An isoleucine, set between a tyrosine and a glycine in a loop, marks the site on this bacterial MORN repeat-containing protein. The binder is an antibody Fv.

Target: MDWLWTWSGTYFGYREGDNLWTYDGRHVGRFTGTDVFACDGAYLGELIGDNRLITDRAKLGWRQDGFTPFETRIVYACCADYIGYEMDAGYEDFPAPKALTAKHNRERAARRYRTREQADAAVF

Starting design: VH: EVQLQQSGTVLARPGASVKMSCKASGYTSSYSRIHWVKQRPGQGLEWIGTIPLSGDSISYNQKFKGKAKLTAVTSASTAYMEVSSLTNEDSAVYYCTRMLIKGGELKDYWGQGTSVTVSS VL: DVLMTQTPLSLPVSLGDQASISCRSSQSLLDSDNETALEWYLQKPGQSPKLLIYKASTRASGVPDRFSGSGSGTDFTLKISRVEAEDLGVYYCFQHGYWWTFGGGTKLEIK

In silico complex, binder last:
């Protein structure tokens, strides 16, 4: 279990095998190499070094096959926020866990789900 | 160059609230995190909490939950702290600070401090 | 909860003396990047704190080489090889390996 932070230093959660989990136990992504894809197959971002997640804006249109998330796990409140890195041109921060929660809930509540391929890639 | 400009000195009565500001200028983004630090006269530094300018990932020192409230206005690059139910123990200088890693170096930026005096 | 214990609380010196300030954490400050999450700050009267040392031993830009930091794990030391008048003030150690905690401070002052 490898703990992960966003580029700006927000504690995100952890990597277990090829699976990305939020600190509050939601299965939100899968790794292909260092790249991370959401359950609808949309690129979320990538791992830099051992433990920092960032989003490369050039890859925002990248997609893979989706997956069905695993059941929600328990909360792992292991870790505090870190000092962030300066954001380089062409990059943006990886979505915070709270942002993914809000997006997930909003999409469910609206009942007008579309596949990620049909949705604007700038939704985070 | 990044600079943090804090709001001016406050004189307040017990039981009131005070809201102070920390405006970031120079290179800033919604990802920039502002930390707040308290220093009572003649005493040490205490971390209060941290907020990104996006306002969406607030963390507090447990000691200050319910006493301090952090907010931010992203378009103004400004973080705010409100200290409520003021007592003499809240008389302090309050600093905002931004720390980041740039090119492997730790860079620190501090505001000039906001002095709050609570008196009857 | 990481406790930071800083000693001494007051350190009277003569100009030109060596000064040594100790900081102990209640748990290891090695973060998941294998870096030591420990800094030293100097606060002069009426001023904001200023960074001296980060990663336990690396001097910040513009800090004179008479300042040196050492230590690992839980025990850390700041040394000033030859104290000058502009070095007077309060020194704080600071950890950010698990949340954010300042030490209690060490006042460096003239005998």
């Amino acid at each position: 279990m490898d703990w992960l932070w966003t580029w700006s230093g927000t504690y995100f959660g952890y990597r277990e095998g090829d699976n990305l989990w939020t600190y509050d136990g939601r299965h939100v992504g899968r790794f292909t190499g260092t790249d991370v894809f959401a359950c609808d197959g949309a690129y979320l971002g990538e791992l830099i070094g051992d433990n920092r997640l960032i989003t490369d804006r050039a890859k925002l249109g990248w997609r893979q096959d989706g997956f069905t998330p695993f059941e929600t796990r328990i909360v792992y409140a292991c870790c505090a926020d870190y000092i962030g890195y300066e954001m380089d041109a062409g990059y943006e921060d990886f979505p915070a866990p709270k942002a993914l929660t809000a997006k997930h809930n909003r999409e469910r509540a609206a009942r007008r789900y579309r596949t990620r391929e049909q949705a604007d890639a700038a939704v985070f | 160059e990044v600079q943090l400009q804090q709001s001016g000195t406050v004189l307040a009565r017990p039981g009131a609230s005070v809201k102070m500001s920390c405006k970031a200028s120079g290179y800033t983004s919604s990802y920039s995190r502002i930390h707040w630090v308290k220093q009572r006269p003649g005493q040490g530094l205490e971390w209060i909490g941290t907020i990104p300018l996006s306002g969406d990932s607030i963390s507090y020192n447990q000691k200050f939950k319910g006493k301090a409230k952090l907010t931010a206005v992203t378009s103004a690059s400004t973080a705010y702290m409100e200290v409520s139910s003021l007592t003499n123990e809240d008389s302090a200088v309050y600093y905002c600070t931004r720390m980041l890693i740039k090119g492997g170096e730790l860079k620190d930026y501090w505001g000039q401090g906001t002095s709050v005096t609570v008196s009857s | 909860d990481v406790l930071m214990t800083q000693t001494p609380l007051s350190l009277p010196v003569s100009l030109g003396d060596q000064a040594s300030i100790s900081c102990r954490s209640s748990q290891s400050l090695l973060d998941s990047d294998n870096e030591t999450a420990l800094e030293w700050y100097l606060q002069k009267p009426g001023q904001s704190p200023k960074l001296l040392i980060y990663k336990a031993s690396t001097r910040a830009s513009g800090v004179p080489d008479r300042f040196s930091g050492s230590g690992s794990g839980t025990d850390f030391t700041l040394k000033i090889s030859r104290v000058e008048a502009e070095d007077l003030g309060v020194y704080y150690c600071f950890q950010h390996g698990y949340w954010w905690t300042f030490g209690g401070g060490t006042k460096l002052e003239i005998k």

Prefixes H: and L: mark heavy- and light-chain residues, numbered sequentially along each chain; target residues have none. Structures and outcomes alike are computed predictions, not measurements. Each candidate is compared with the reference, the leading design at that point.

Initially, both CDR3 loops surround that isoleucine, Ile83, while H:Ile101 pairs its backbone with Gly84 and Glu86. H:Arg33 forms a salt bridge with Asp81, and H:Lys102 with Glu86.

What do H:Tyr31Asp and L:Asp31Glu do in the CDR1 loops?

Result: Predicted affinity decreases sharply, and no reliable complex emerges. H:Tyr31 lies against Met87, Glu92 and Asp93, and L:Asp31 against Tyr82. Replacing a ring with a carboxylate beside acidic residues may be costly, though neither swap is tested alone.

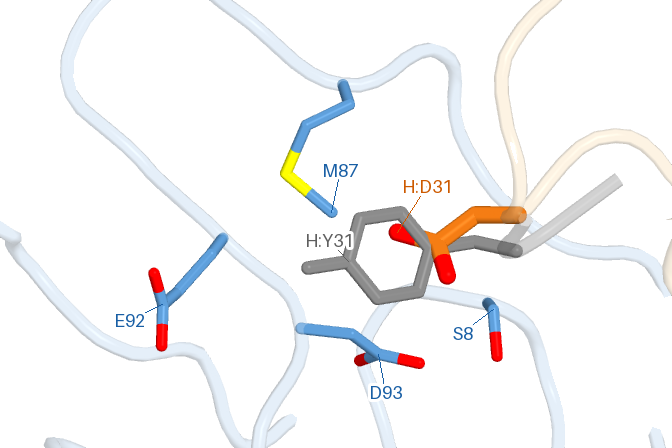
H:Tyr31Asp laid onto the reference pose near Met87, Glu92 and Asp93, with old side chain gray, new orange and target residues blue. The close-ups each come from a single predicted structure, whose polar contacts are dashed; the description keeps to bonds found in a majority of the models.

How does L:Asp33Lys fare in CDR-L1?

Result: Predicted affinity is essentially unchanged, so the reference stays. The aspartate's hydrogen bond to Asn51 gives way to a glancing contact with Tyr85, suggesting that this bond is dispensable.

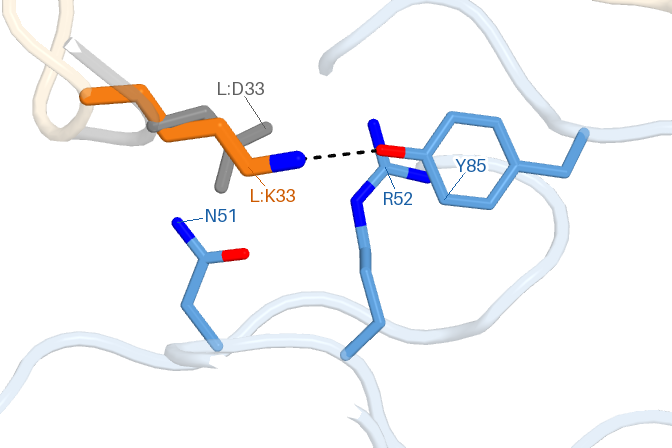
L:Asp33Lys with Asn51, Arg52 and Tyr85.

What follows from L:Gly97Arg and L:Trp100Phe in CDR-L3?

Result: A predicted gain makes this the reference. Arginine only grazes Tyr82, as glycine does, and the smaller ring still meets Ile83. L:Trp99 now reaches Asp81, while L:Ser32 loses its Trp5 contact and a backbone hydrogen bond to Tyr82. These contacts do not clearly explain the gain.

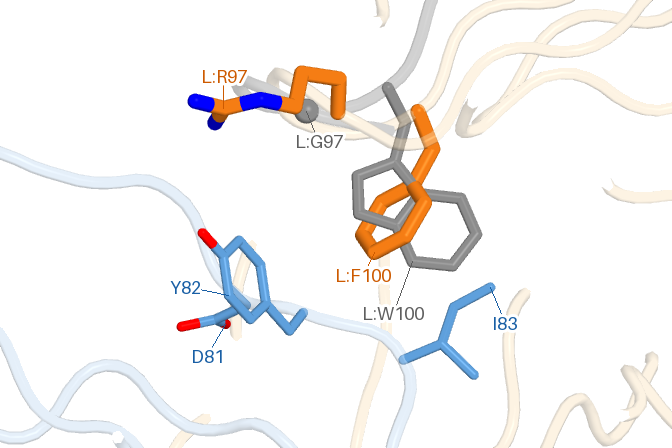
L:Trp100Phe and L:Gly97Arg with Asp81, Tyr82 and Ile83.

What about H:Ile101Ala with H:Leu106Pro in CDR-H3?

Result: The predicted loss is large, leaving no dependable pose. H:Ile101 covers Ile83 and Tyr85, while H:Leu106 skims Ile83. Alanine offers less hydrophobic surface, and proline could distort the loop that pairs with the target's backbone; either might be responsible.

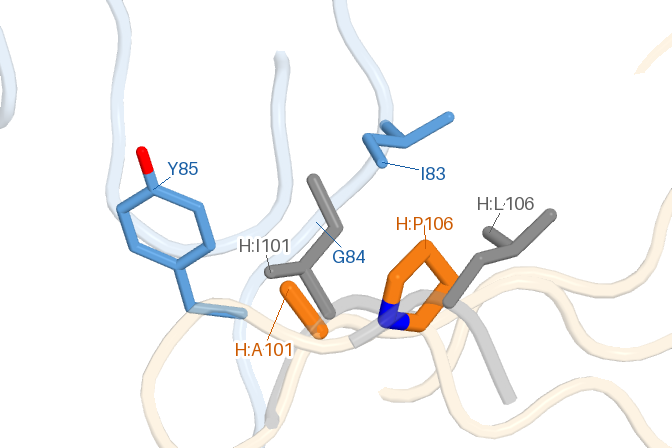
H:Ile101Ala and H:Leu106Pro with Ile83, Gly84 and Tyr85.

How do H:Leu100Tyr in CDR-H3 and L:Asp31Leu in CDR-L1 compare?

Result: This candidate is expected to be a stronger binder and becomes the reference. Tyrosine keeps leucine's contact with Glu86. L:Leu31 settles against Tyr82, where the aspartate no longer holds steady contact, plausibly because a nonpolar side chain suits the ring. L:Phe100 also reaches Asp81, and L:Asp33 is no longer close to the like-charged Asp50. Neither swap can be credited alone.

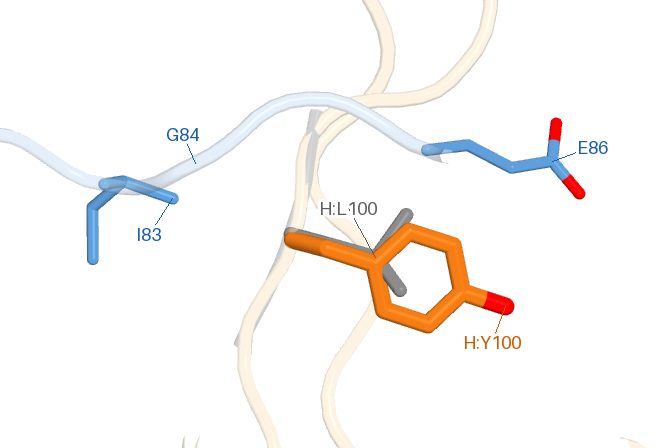
H:Leu100Tyr with Ile83, Gly84 and Glu86.

What happens with H:Arg33Ile in CDR-H1 plus H:Ile101Leu?

Result: The pair is expected to reduce affinity greatly, and the complex cannot be modelled with confidence. Isoleucine can reproduce neither arginine's Asp81 salt bridge nor its Thr10 hydrogen bond. That seems likelier to matter than the conservative swap beside Ile83 and Tyr85, but the two are not separated.

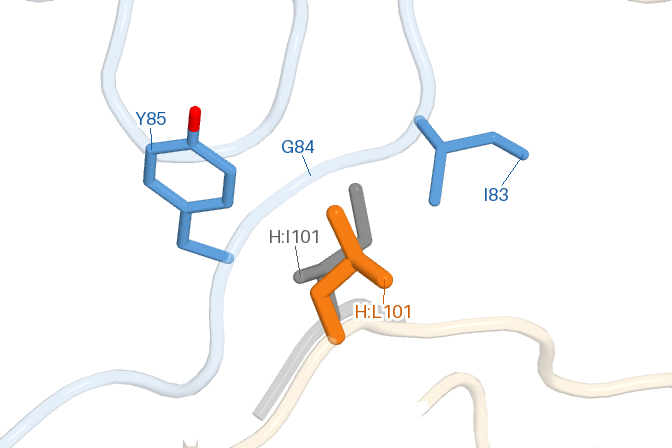
H:Ile101Leu laid onto the reference pose near Ile83, Gly84 and Tyr85.

What does H:Pro52Leu do in CDR-H2?

Result: Predicted affinity increases, and the swap is carried forward. Proline makes no lasting contact, whereas leucine rests against Ser8. H:Arg33 trades its packing there for a hydrogen bond to the Ser8 backbone, and H:Ser57 gains one to Thr10. Leucine's longer reach may help seat these polar neighbours.

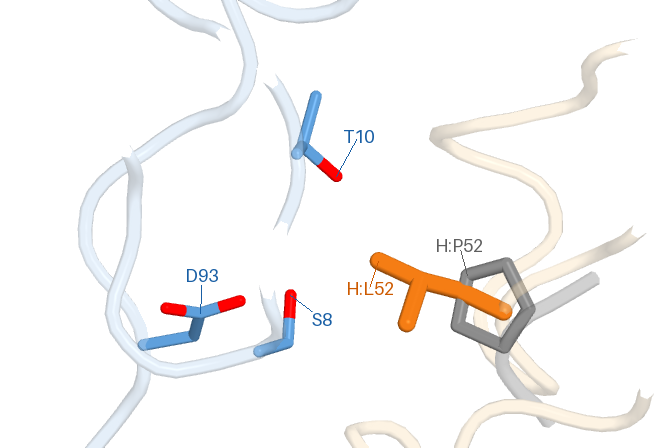
H:Pro52Leu with Ser8, Thr10 and Asp93.

How do H:Asp56Lys in CDR-H2 and L:His96Met in CDR-L3 fare?

Result: This is expected to be a much weaker binder, with no trustworthy pose. H:Asp56 merely brushes Ala96, while L:His96 sits against Ile83. A flexible methionine may support Ile83 less well than the ring, although the charge reversal could also contribute.

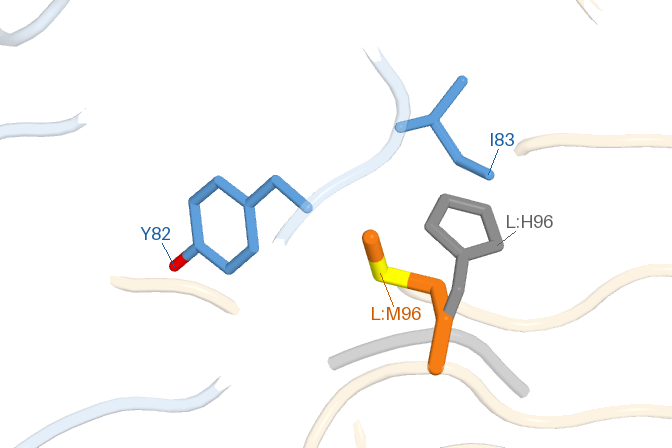
L:His96Met laid onto the reference pose near Tyr82 and Ile83.

What comes of H:Tyr31Pro with H:Arg33Asn?

Result: Predicted affinity decreases steeply, and the binding arrangement becomes uncertain. Proline removes the ring lying across Met87, Glu92 and Asp93. Asparagine, short and neutral, is unlikely to replace arginine's links to Ser8, Thr10 and Asp81. Either change could account for this.

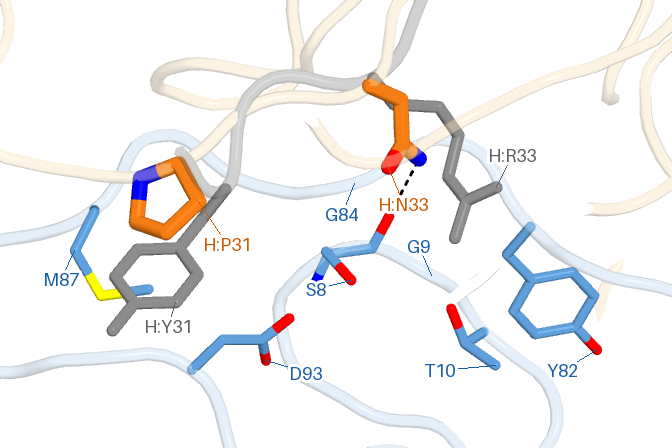
H:Arg33Asn and H:Tyr31Pro with Ser8, Thr10, Met87 and Asp93.

What is the effect of H:Leu106Phe with L:Trp99Gly?

Result: Together they are expected to enhance affinity, and both enter the reference. Phenylalanine keeps the Ile83 contact. Glycine gives up tryptophan's packing against Ala80 and Asp81, retaining only a faint touch on Ala80, while L:Phe100 gains Tyr82. Removing bulk may let that neighbouring ring settle, though the swaps' shares are unknown.

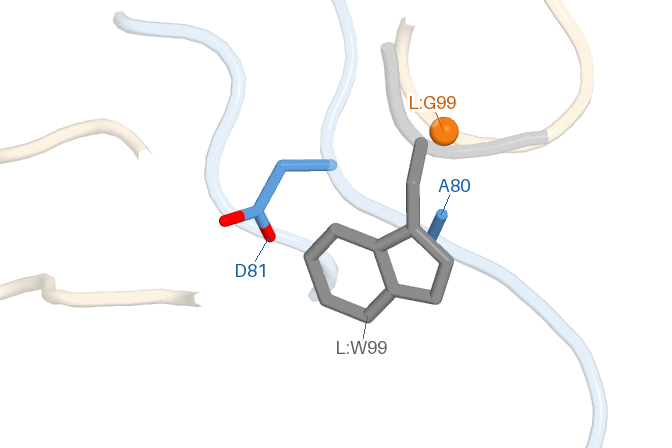
L:Trp99Gly with Ala80 and Asp81.

How does H:Ile101Tyr perform with L:Asp33Arg?

Result: Predicted affinity holds level, and the reference stands. Tyrosine preserves the Ile83 and Tyr85 contacts and the backbone pairing, so a larger side chain appears to fit. Arginine loses aspartate's light contacts with Asp50 and Tyr85, and the salt bridge from H:Lys102 to Glu86 disappears.

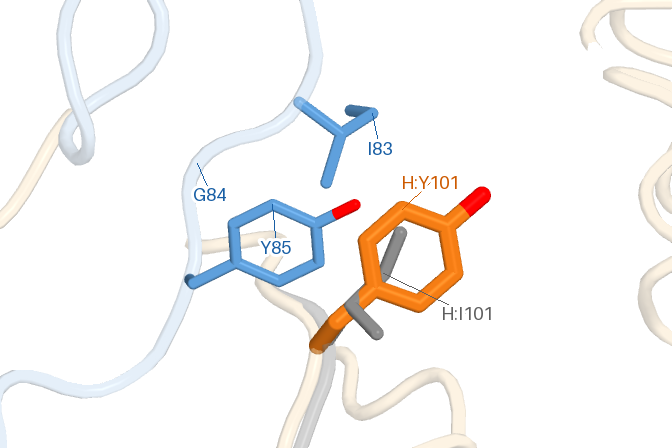
H:Ile101Tyr with Ile83, Gly84 and Tyr85.

What do H:Tyr31Trp and L:Ser32Thr bring?

Result: There is no clear predicted gain or loss, so neither is kept. Tryptophan covers Met87, Glu92 and Asp93 as tyrosine does, suggesting that either aromatic serves. Threonine loses serine's hydrogen bond to Asn51 and only skims that residue and Asp50.

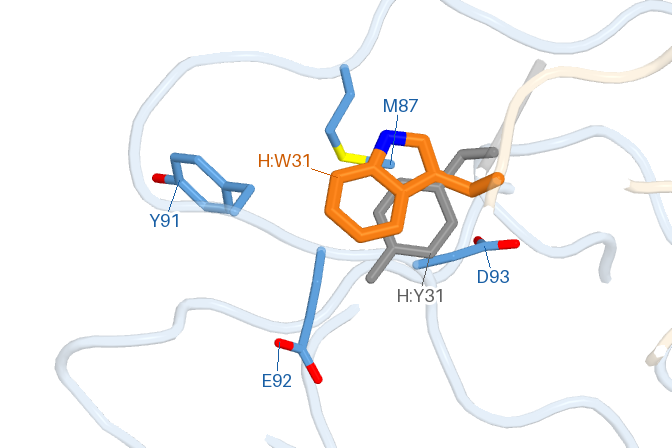
H:Tyr31Trp with Met87, Tyr91, Glu92 and Asp93.

What about L:Leu31Phe with L:Asp33Trp?

Result: Affinity is expected to stay about the same, as does the reference. Phenylalanine takes over leucine's Tyr82 contact, and tryptophan exchanges glancing contacts for packing against Asn51 and Tyr82. Extra aromatic surface here brings no evident benefit.

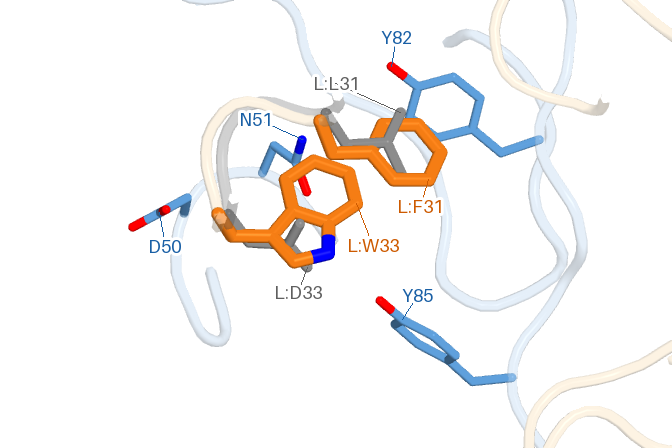
L:Asp33Trp and L:Leu31Phe with Asp50, Asn51, Tyr82 and Tyr85.

What follows from H:Leu52Pro with L:Phe100Leu?

Result: Predicted affinity decreases, and the reference stays. Proline loses Ser8, and H:Ser57 lets go of Thr10. Leucine fails to hold the ring's contacts with Asp81, Tyr82 and Ile83, though H:Tyr31 gains a hydrogen bond to the Asp93 backbone. Restoring proline undoes an earlier gain, so the ring's own contribution remains uncertain.

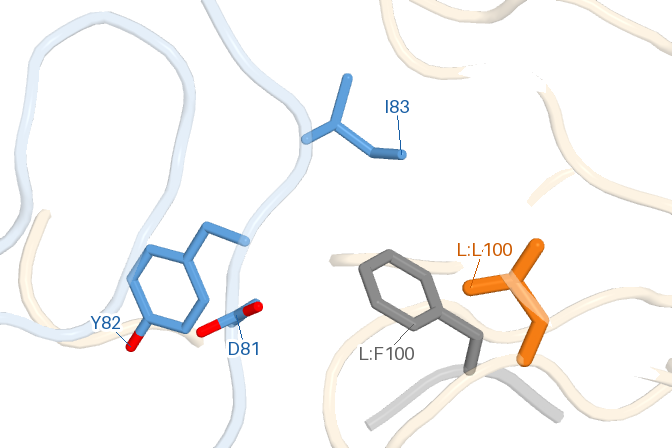
L:Phe100Leu with Asp81, Tyr82 and Ile83.

How does H:Leu52Pro fare with H:Phe106Leu?

Result: The outcome is a predicted loss, and neither swap is kept. Proline again gives up Ser8, and H:Arg33 loses its backbone partner there. H:Leu106 still meets Ile83, but L:Phe100 no longer does. Proline alone might explain the decline.

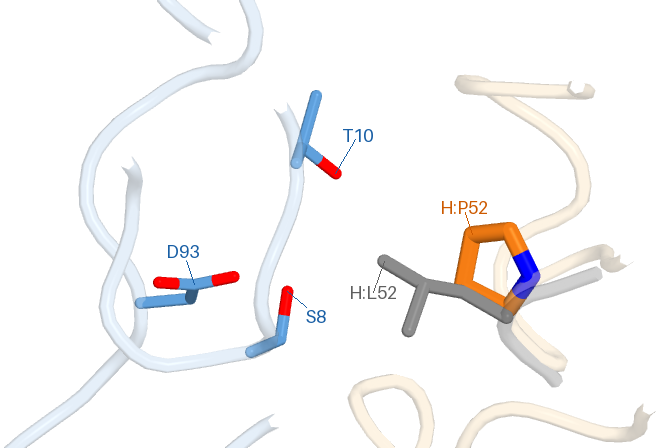
H:Leu52Pro with Ser8, Thr10 and Asp93.

The best design overall carries H:Pro52Leu, H:Leu100Tyr, H:Leu106Phe, L:Asp31Leu, L:Gly97Arg, L:Trp99Gly and L:Trp100Phe. Its interface is confidently modelled, with a large predicted gain over the start.

Final design: VH: EVQLQQSGTVLARPGASVKMSCKASGYTSSYSRIHWVKQRPGQGLEWIGTILLSGDSISYNQKFKGKAKLTAVTSASTAYMEVSSLTNEDSAVYYCTRMYIKGGEFKDYWGQGTSVTVSS VL: DVLMTQTPLSLPVSLGDQASISCRSSQSLLLSDNETALEWYLQKPGQSPKLLIYKASTRASGVPDRFSGSGSGTDFTLKISRVEAEDLGVYYCFQHRYGFTFGGGTKLEIK

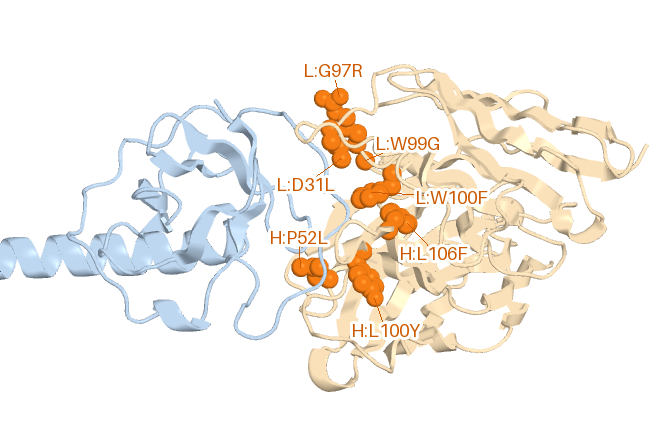
The final complex, target pale blue and binder pale orange, with side chains that differ from the start as orange spheres.

The predictions favor enclosing Ile83 with H:Met99, a bulky side chain such as isoleucine or tyrosine at H:101, and rings at H:106, L:96 and L:100, while preserving the backbone pairing with Gly84 and Glu86. They also favor leucine or phenylalanine at L:31 against Tyr82, an aromatic at H:31 over Met87, Glu92 and Asp93, and H:Arg33 linking Ser8, Thr10 and Asp81. Leucine at H:52, beside Ser8, is the only predicted gain traced to a single swap. L:33 tolerates varied side chains, and L:99 can be small.

On evidence mostly from paired swaps, the predictions argue against replacing H:Arg33 or L:His96, placing aspartate or proline at H:31, shrinking H:101 to alanine, or putting proline at H:52 or H:106.